# Reshaping a Nanobody Interface on a DUF2203 Family Protein

The target is a bacterial DUF2203 family protein, and the binder is a nanobody of 123 residues. All structures and binding effects described here are computed predictions; none has been measured. Both chains are numbered sequentially from their first residue, so nanobody positions do not follow an antibody numbering scheme.

Target: MAEYKTKRIFTYEEALEALPQVQKITTEAIQEISVLAAQIFALRDEDQKKRYEKQQAVIVNNWVQTLEQMGCEVKGLWLVDFDNGEGYYCWQYPESNLEYFHGYTEGFAGRSKLF

Starting nanobody: QVQLQESGGGLVQAGGSLRLSCAASGRIPSNLIMGWFRQAPGKEREFVTAITWEFGLGNYADSVKGRFTISRDNAKNTAYLQMNSLKPEDTAVYYCAGQTSNDFQDIELYDYWGQGTQVTVSS

In silico complex, binder last:
Amino acid sequence: MAEYKTKRIFTYEEALEALPQVQKITTEAIQEISVLAAQIFALRDEDQKKRYEKQQAVIVNNWVQTLEQMGCEVKGLWLVDFDNGEGYYCWQYPESNLEYFHGYTEGFAGRSKLF
Amino acid sequence: QVQLQESGGGLVQAGGSLRLSCAASGRIPSNLIMGWFRQAPGKEREFVTAITWEFGLGNYADSVKGRFTISRDNAKNTAYLQMNSLKPEDTAVYYCAGQTSNDFQDIELYDYWGQGTQVTVSS
Repeated sequence: MAEYKTKRIFTYEEALEALPQVQKITTEAIQEISVLAAQIFALRDEDQKKRYEKQQAVIVNNWVQTLEQMGCEVKGLWLVDFDNGEGYYCWQYPESNLEYFHGYTEGFAGRSKLF
Repeated sequence: QVQLQESGGGLVQAGGSLRLSCAASGRIPSNLIMGWFRQAPGKEREFVTAITWEFGLGNYADSVKGRFTISRDNAKNTAYLQMNSLKPEDTAVYYCAGQTSNDFQDIELYDYWGQGTQVTVSS
């Protein structure tokens, strides 16, 4: 069965409703990666380090897939955009609120506070 | 502090494949994002793809998804761009670029640039 990717347009209220789950998923991914990072730091075997690094990559890819299934766009680590039809409401871990917006062409560096 | 050098450009027929390499040297930060931008004659430089050094997470422009694959080999400090199913529209100078911020596609965040390598796709 072919997987269908759905593009989603968010109102601000819809993005706010999604934000707690986005924050939770992101925090859990970061925590899992940090546990593996501590294990990698203690290792001397290069083959075993590569295996743990592959596990970190799986966690990151699962994080991306989960956010995309919610209709979000991942623009970087740990940067999540909510497409509103004119640009993006922009959230970066560990921001507690959804306070930023940028146009389709301006990117993260050009984002402005909403309020 | 990071130096980037591209290789692998050339002339190829439409439908063909080409592999670009970008060798990184100097002090390579663990949070490096390495990307490829391209500039066709008369057009602005545009994002093609990028990959995180640490986790190997790739990101792609819509125009190249499914045809291009980015990878990296940390042991060789090299990123690779495999370009398949090439079209004449892919003709451009391809630049390797690097950043240590976050947004893959934001050209303003890229501080390190190679000299560029020409890719020409004939019909």

In the starting model, two nanobody loops cover the site. From CDR2, Phe55 packs against target residues Ile33, Gln56, Val60 and Leu77, while Leu57 sits on Val60, Val64 and Leu77. This is a mostly greasy patch.

CDR3 works differently. The side chains of Asp103 and Asp106 hydrogen-bond to the target's backbone, Asp103 at Phe108 and Asp106 at Phe108 and Ala109. Phe104 pairs backbone to backbone with Lys75 and packs on Lys75 and Gly76. Asn102 and Leu109 add contacts with Phe108 and Ala109, respectively.

Each variant below is compared with the incumbent, the best design so far. A variant that ranks better becomes the new incumbent; otherwise its mutations are dropped.

## Variant 1: L57Y + N102H + F104D + D106F

These mutations touch both loops. Leu57 covers target residues Val60, Val64 and Leu77; Asn102 packs on Phe108; Phe104 holds Lys75 and Gly76; and Asp106 packs on Gly107 while hydrogen-bonding to the backbone of Phe108 and Ala109.

The variant ranks far worse, and the starting design remains the incumbent. The model cannot place the altered loops with confidence, so no new contacts can be read. Replacing acidic Asp106 with greasy Phe probably costs its hydrogen bonds, though four simultaneous changes hide each one's share.

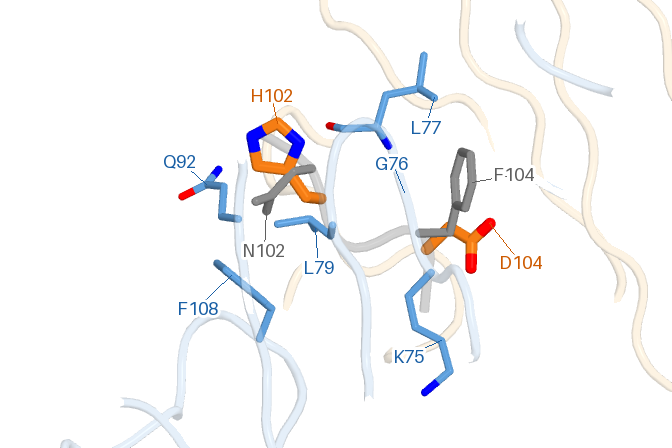
Close-up of N102H and F104D near target residues Lys75, Gly76, Leu77, Leu79, Gln92 and Phe108, with old side chains gray, new ones orange and the target's residues blue. The close-ups each come from a single predicted structure, whose polar contacts are dashed; the text follows the consensus of the predictions, so the two can differ.

## Variant 2: T52V + D106Y

Thr52, in CDR2, only grazes the target's Leu77. Asp106 makes the Gly107 contact and the two hydrogen bonds described above.

Together, the mutations are predicted to be harmful, and the incumbent stays. Val52 now packs on Leu77, and Asn102 gains packing and a side-chain hydrogen bond there. Tyr106 rests on Glu106 and Gly107 of the target, but the hydrogen bonds of the old Asp are gone, as is Asp103's packing on Leu79. The added packing probably does not repay the lost polar contacts.

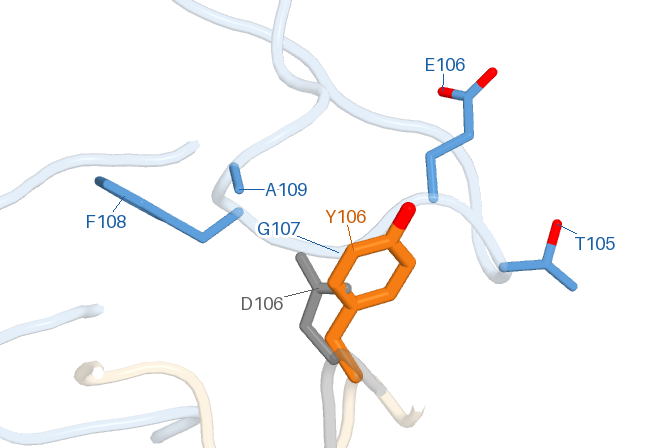
Close-up of D106Y beside target residues Thr105, Glu106, Gly107, Phe108 and Ala109.

## Variant 3: F55W + D106S

Phe55 fills the CDR2 patch formed by the target's Ile33, Gln56, Val60 and Leu77. Asp106 again supplies packing on Gly107 and two hydrogen bonds to the target's backbone.

A predicted loss follows, and the incumbent is unchanged. Ser106 keeps both hydrogen bonds but not the Gly107 packing, while Trp55 loses Ile33. Asn59 and Asn102 even gain hydrogen bonds, to Val74 and Leu77. Trp may simply be too large for this patch, but the loss of negative charge at 106 could matter as well.

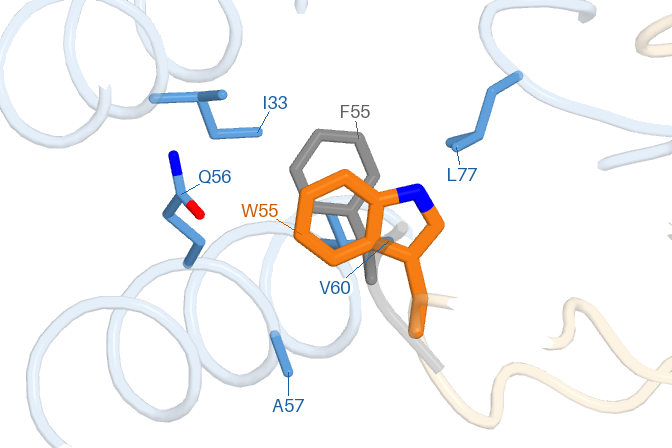
Close-up of F55W against target residues Ile33, Gln56, Ala57, Val60 and Leu77.

## Variant 4: D103L + D106H

Both CDR3 acids change here. Asp103 packs on the target's Leu79 and Phe108 and hydrogen-bonds to the backbone of Phe108; Asp106 reaches Gly107, Phe108 and Ala109.

This pair is predicted to destabilize the complex strongly, so it is not carried forward. The model offers no reliable placement for either new side chain. One likely factor is that Leu cannot make the side-chain hydrogen bond that Asp103 provides.

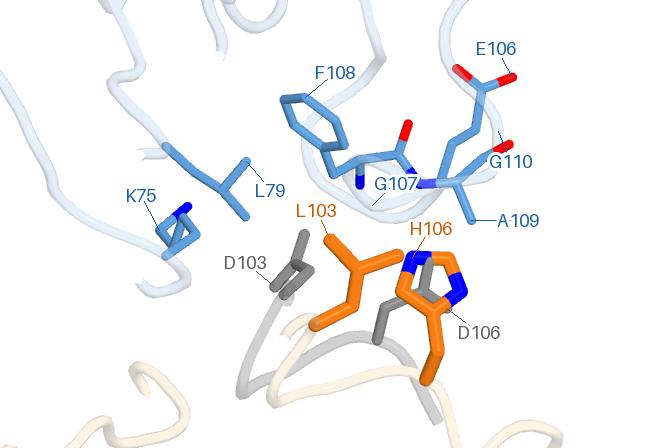
Close-up of D103L and D106H near target residues Lys75, Leu79, Glu106, Gly107, Phe108, Ala109 and Gly110.

## Variant 5: F55Y + G58R

Phe55 is tested again, now with a hydroxyl added to its ring. Gly58, nearby in CDR2, has no lasting contact with the target.

The combination is predicted to be harmless, ranking about level with the incumbent, which stays in place. Tyr55 packs on the same four target residues as Phe55, and Arg58 finds no steady partner. The similar size and aromatic character of Tyr and Phe plausibly account for the small effect.

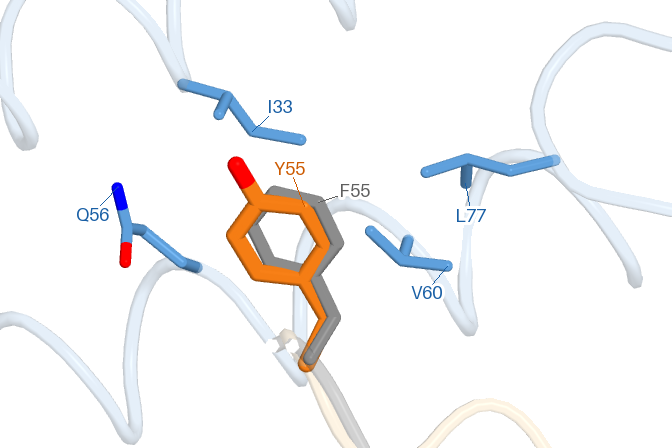
Close-up of F55Y against target residues Ile33, Gln56, Val60 and Leu77.

## Variant 6: F104D + D106T

Phe104 packs on the target's Lys75 and Gly76 and pairs with Lys75 through its backbone. Two positions along, Asp106 holds the backbone of Phe108 and Ala109.

The variant ranks far worse than the incumbent, which is kept. Neither new residue has a dependable modelled position. An acid near Lys75 might look attractive on charge alone, but Asp104 gives up the greasy surface of Phe, and that may outweigh any attraction.

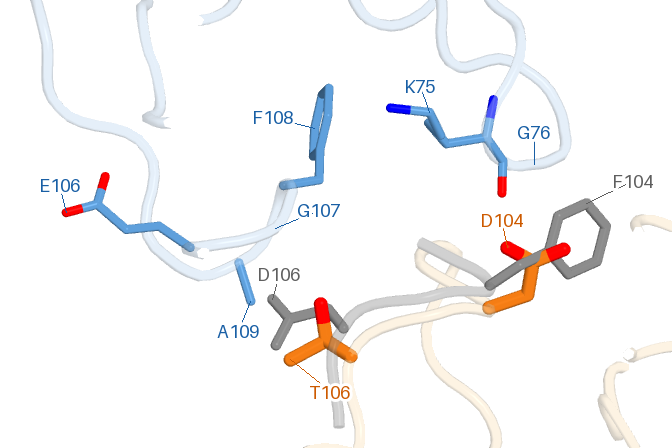
Close-up of F104D and D106T near target residues Lys75, Gly76, Glu106, Gly107, Phe108 and Ala109.

## Variant 7: N102P + L109E

Asn102 packs on the target's Phe108, and Leu109 lies against Ala109, near the other end of the CDR3 contact.

These mutations are predicted to be harmful, and the incumbent holds. Pro102 moves its packing to Leu79, and Glu109 still meets Ala109. The larger change is at an unmutated residue: Asp106 loses both hydrogen bonds, which probably contributes to the decline. Asp103 also loses Leu79. The pair does not show whether Pro102 or Glu109 is responsible.

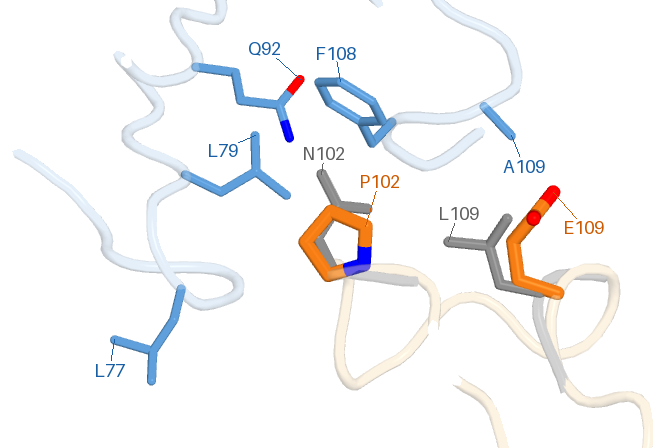
Close-up of N102P and L109E near target residues Leu77, Leu79, Gln92, Phe108 and Ala109.

## Variant 8: N59K + F104N

Asn59, at the edge of CDR2, lightly touches the target's Val74. Phe104 supplies its packing and backbone pairing at Lys75 and Gly76.

A large predicted loss leaves the incumbent untouched. With no trustworthy pose, the fate of these contacts is unknown. Polar Asn is a poor substitute for the greasy surface of Phe104, and Lys59 adds positive charge, so either mutation could contribute.

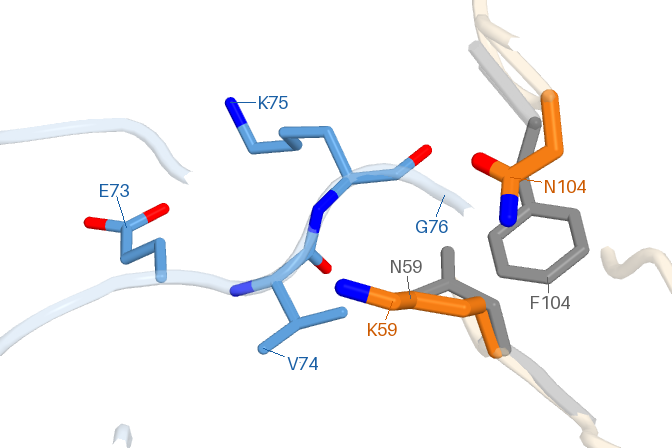
Close-up of N59K and F104N laid onto the earlier design's pose, near target residues Glu73, Val74, Lys75 and Gly76.

## Variant 9: D103M + D106V

The two CDR3 acids are replaced once more, this time by greasy side chains. Asp103 and Asp106 together make three side-chain hydrogen bonds to the target's backbone.

The complex is predicted to be strongly destabilized, and the incumbent remains. The model does not settle on a position for Met103 or Val106. Neither side chain can make the hydrogen bonds of Asp, which is a reasonable explanation for the drop.

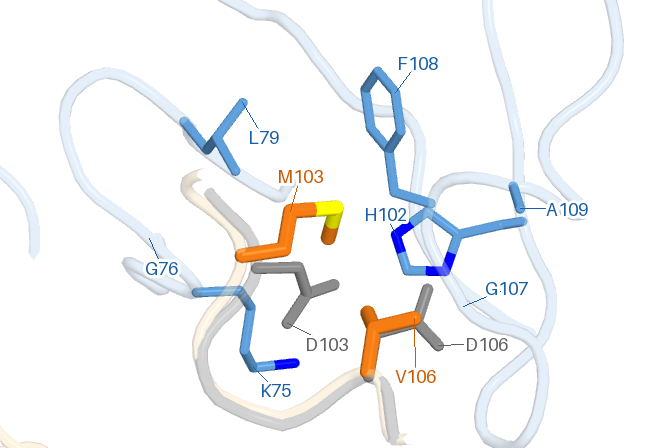
Close-up of D103M and D106V near target residues Lys75, Gly76, Leu79, His102, Gly107, Phe108 and Ala109.

## Variant 10: F55Y + D106L

Tyr replaces Phe55 on the CDR2 patch again, now alongside Leu in place of Asp106 and its hydrogen bonds.

This variant ranks better and becomes the new incumbent. Tyr55 keeps Ile33, Gln56 and Leu77 but not Val60, while Leu106 only brushes the target's Glu106 and Gly107. Asp103 loses its packing on Leu79 and Phe108. In return, Asn59 hydrogen-bonds to the backbone of Val74, Asp73 forms a salt bridge with Lys50, and Asn102 packs on Gly76. These gains may offset the losses, but the contacts do not fully explain the result.

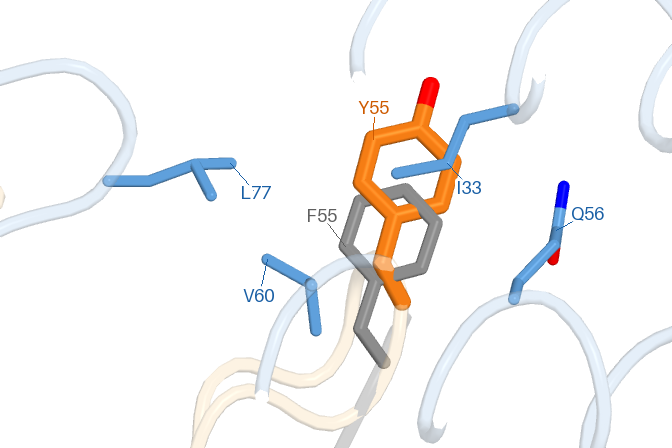
Close-up of F55Y against target residues Ile33, Gln56, Val60 and Leu77.

## Variant 11: W53F + N102P + F104L + L106D

Trp53 has no steady target contact. In the incumbent, Asn102 packs on the target's Gly76 and Leu77 and hydrogen-bonds to the backbone of Leu77. Phe104 covers Lys75 and Gly76, and Leu106 makes only light contact. L106D restores the original Asp.

The set is predicted to be helpful, and all four mutations are carried forward. Asp106 recovers its Gly107 packing and both hydrogen bonds, a likely contributor. Pro102 packs on Leu79 and Phe108; Leu104 keeps the backbone pairing with Lys75 but loses the side-chain packing. Tyr55 regains Val60, while salt bridges from Asp62 to Lys5 and Asp73 to Lys50 disappear. The gain belongs to the set, not to any single member.

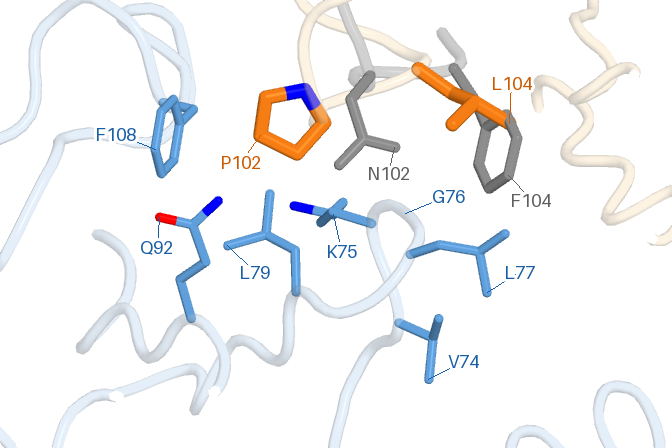
Close-up of N102P and F104L near target residues Val74, Lys75, Gly76, Leu77, Leu79, Gln92 and Phe108.

## Variant 12: P102N + D103E + E108I + L109V

Pro102 packs on the target's Leu79 and Phe108. Asp103 does the same and hydrogen-bonds to the backbone of Phe108. Glu108 grazes Ala109, and Leu109 packs on Phe108 and Ala109.

The variant ranks worse, so the incumbent stays. Asn102 spreads into faint contacts, and Ile108 and Val109 have no steady ones. Glu103 keeps its hydrogen bond but packs on Gly107 instead. Leu104 gains packing on Lys75 and Gly76, yet Asp106 loses both hydrogen bonds, a plausible part of the cost.

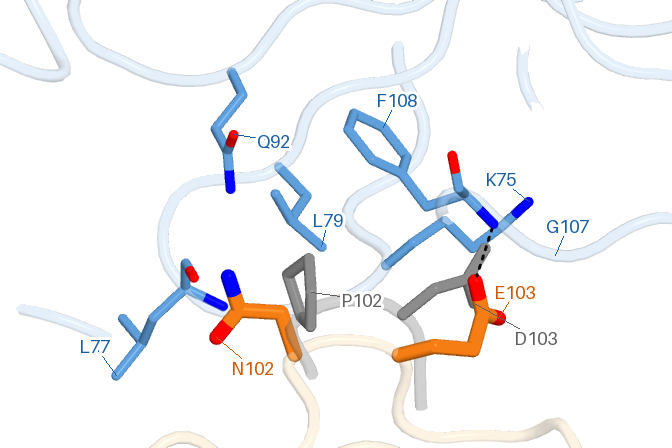
Close-up of P102N and D103E near target residues Lys75, Leu77, Leu79, Gln92, Gly107 and Phe108.

## Variant 13: L57D + D103F + L104M + L109F

Leu57 now packs on the target's Val60, Gly76 and Leu77. Asp103 provides packing and a hydrogen bond at Phe108, Leu104 pairs with the Lys75 backbone, and Leu109 covers Phe108 and Ala109.

The predicted loss is large, and none of the mutations is kept. No confident arrangement emerges for the new residues. Asp57 would place a charge against a greasy patch, while Phe103 removes a charge and its hydrogen bond; both are poor chemical matches, though their effects cannot be separated.

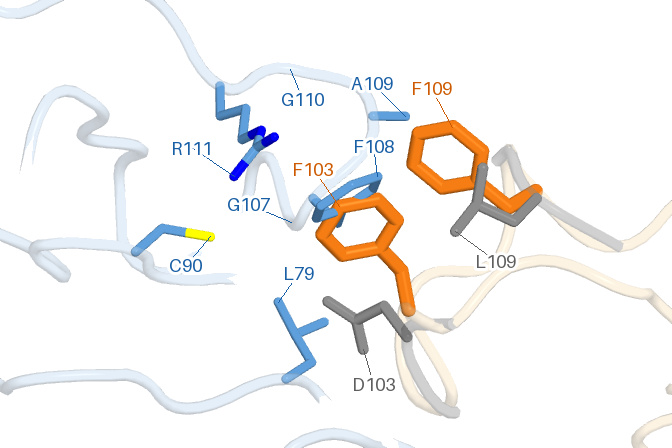
Close-up of D103F and L109F laid onto the earlier design's pose, near target residues Leu79, Cys90, Gly107, Phe108, Ala109, Gly110 and Arg111.

## Variant 14: P102M + D106E

Pro102 packs on the target's Leu79 and Phe108. Asp106 makes its familiar contacts with Gly107, Phe108 and Ala109, and D106E keeps the charge while lengthening the side chain.

The pair ranks far worse, leaving the incumbent in place. Met102 packs on Leu79 and Gln92, but Glu106 merely skims Gly107 and makes neither hydrogen bond. Contacts from Tyr55, Asp103 and Leu109 also thin out. Charge alone therefore seems insufficient at 106; the shorter acid appears to fit better.

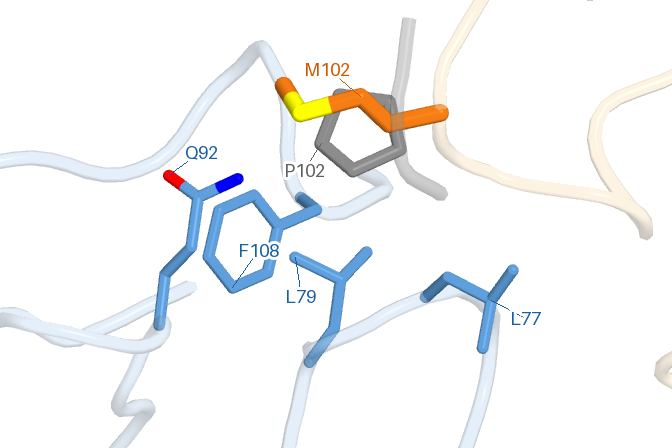
Close-up of P102M near target residues Leu77, Leu79, Gln92 and Phe108.

## Variant 15: S101G + Q105R

Ser101 has no steady contact with the target, while Gln105 packs on Lys75.

The mutations bring a predicted gain, and the variant becomes the incumbent. Arg105 still packs on Lys75, even though both side chains are positively charged, and Gly101 remains without a contact. Pro102 loses Leu79, and Leu109 loses Phe108. Nothing in these contacts explains the improvement.

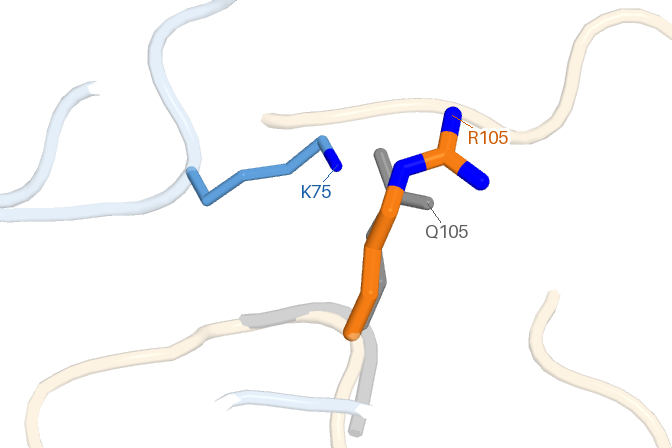
Close-up of Q105R beside target residue Lys75.

## Variant 16: E54L + Y55L

Glu54 lightly touches the target's Leu77. Tyr55 packs on Ile33, Gln56, Val60 and Leu77.

This pair is predicted to be strongly harmful, and the incumbent stands. Leu55 reaches the same four residues, while Leu54 has no steady contact. The contact pattern thus says little about the size of the loss; missing aromatic character at 55 or missing charge at 54 may contribute.

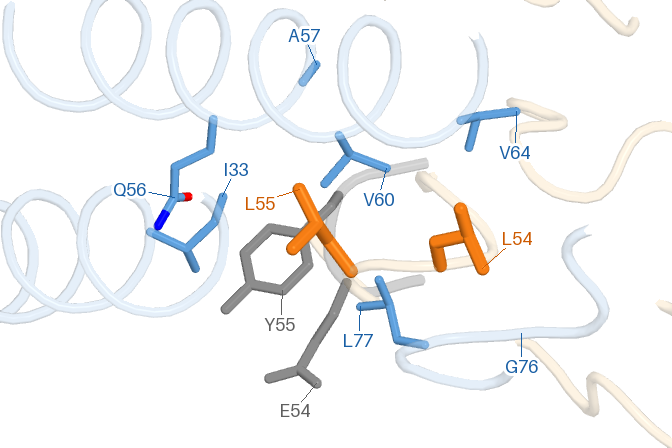
Close-up of E54L and Y55L near target residues Ile33, Gln56, Ala57, Val60, Val64, Gly76 and Leu77.

## The final design

Variant 15 is the overall best and is predicted to bind far better than the starting design. It differs from the start by W53F, F55Y, S101G, N102P, F104L and Q105R; Asp106 is back to its original identity.

Final nanobody: QVQLQESGGGLVQAGGSLRLSCAASGRIPSNLIMGWFRQAPGKEREFVTAITFEYGLGNYADSVKGRFTISRDNAKNTAYLQMNSLKPEDTAVYYCAGQTGPDLRDIELYDYWGQGTQVTVSS

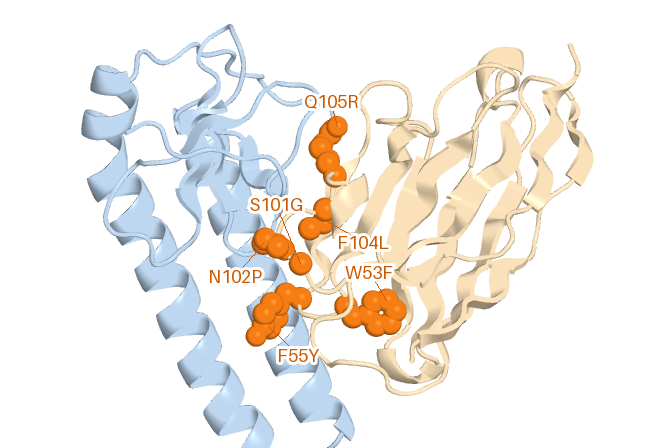
The whole final complex, with the target pale blue, the binder pale orange and the side chains that differ from the start shown as orange spheres.

## What this target wants from a binder

The predictions favor a CDR2 that lays an aromatic side chain at 55 over the target's Ile33, Gln56, Val60 and Leu77. Tyr serves in the best design and Phe in the start, while the variants with Trp or Leu rank worse. Greasy Leu57 extends this patch; Tyr and Asp there appear only in failing groups.

In CDR3, Asp is the favored residue at 103, where its side chain hydrogen-bonds to the backbone of Phe108. Every variant that replaces it ranks worse, including the one with Glu. Asp also looks best at 106, though less absolutely, since Leu106 appears in one improved variant. Keeping the charge with a longer Glu, or the hydrogen bonds with Ser, does not rescue the variants tested.

Position 104 suits a greasy Phe or Leu, whose backbone pairs with Lys75; variants with polar Asn or acidic Asp fare badly. Pro102 and Leu109 belong to the best design, but Pro102 also appears in a losing pair, so its value seems to depend on its neighbors. Arg105 is compatible with Lys75, though its own benefit is unproven.

The choices to avoid are charge on the greasy CDR2 patch and greasy replacements for Asp103. Extra positive charge near the target's lysines also deserves caution: the binder's Lys65 already sits close to Lys5. Because every variant combines mutations, these are preferences to test one at a time, not settled rules.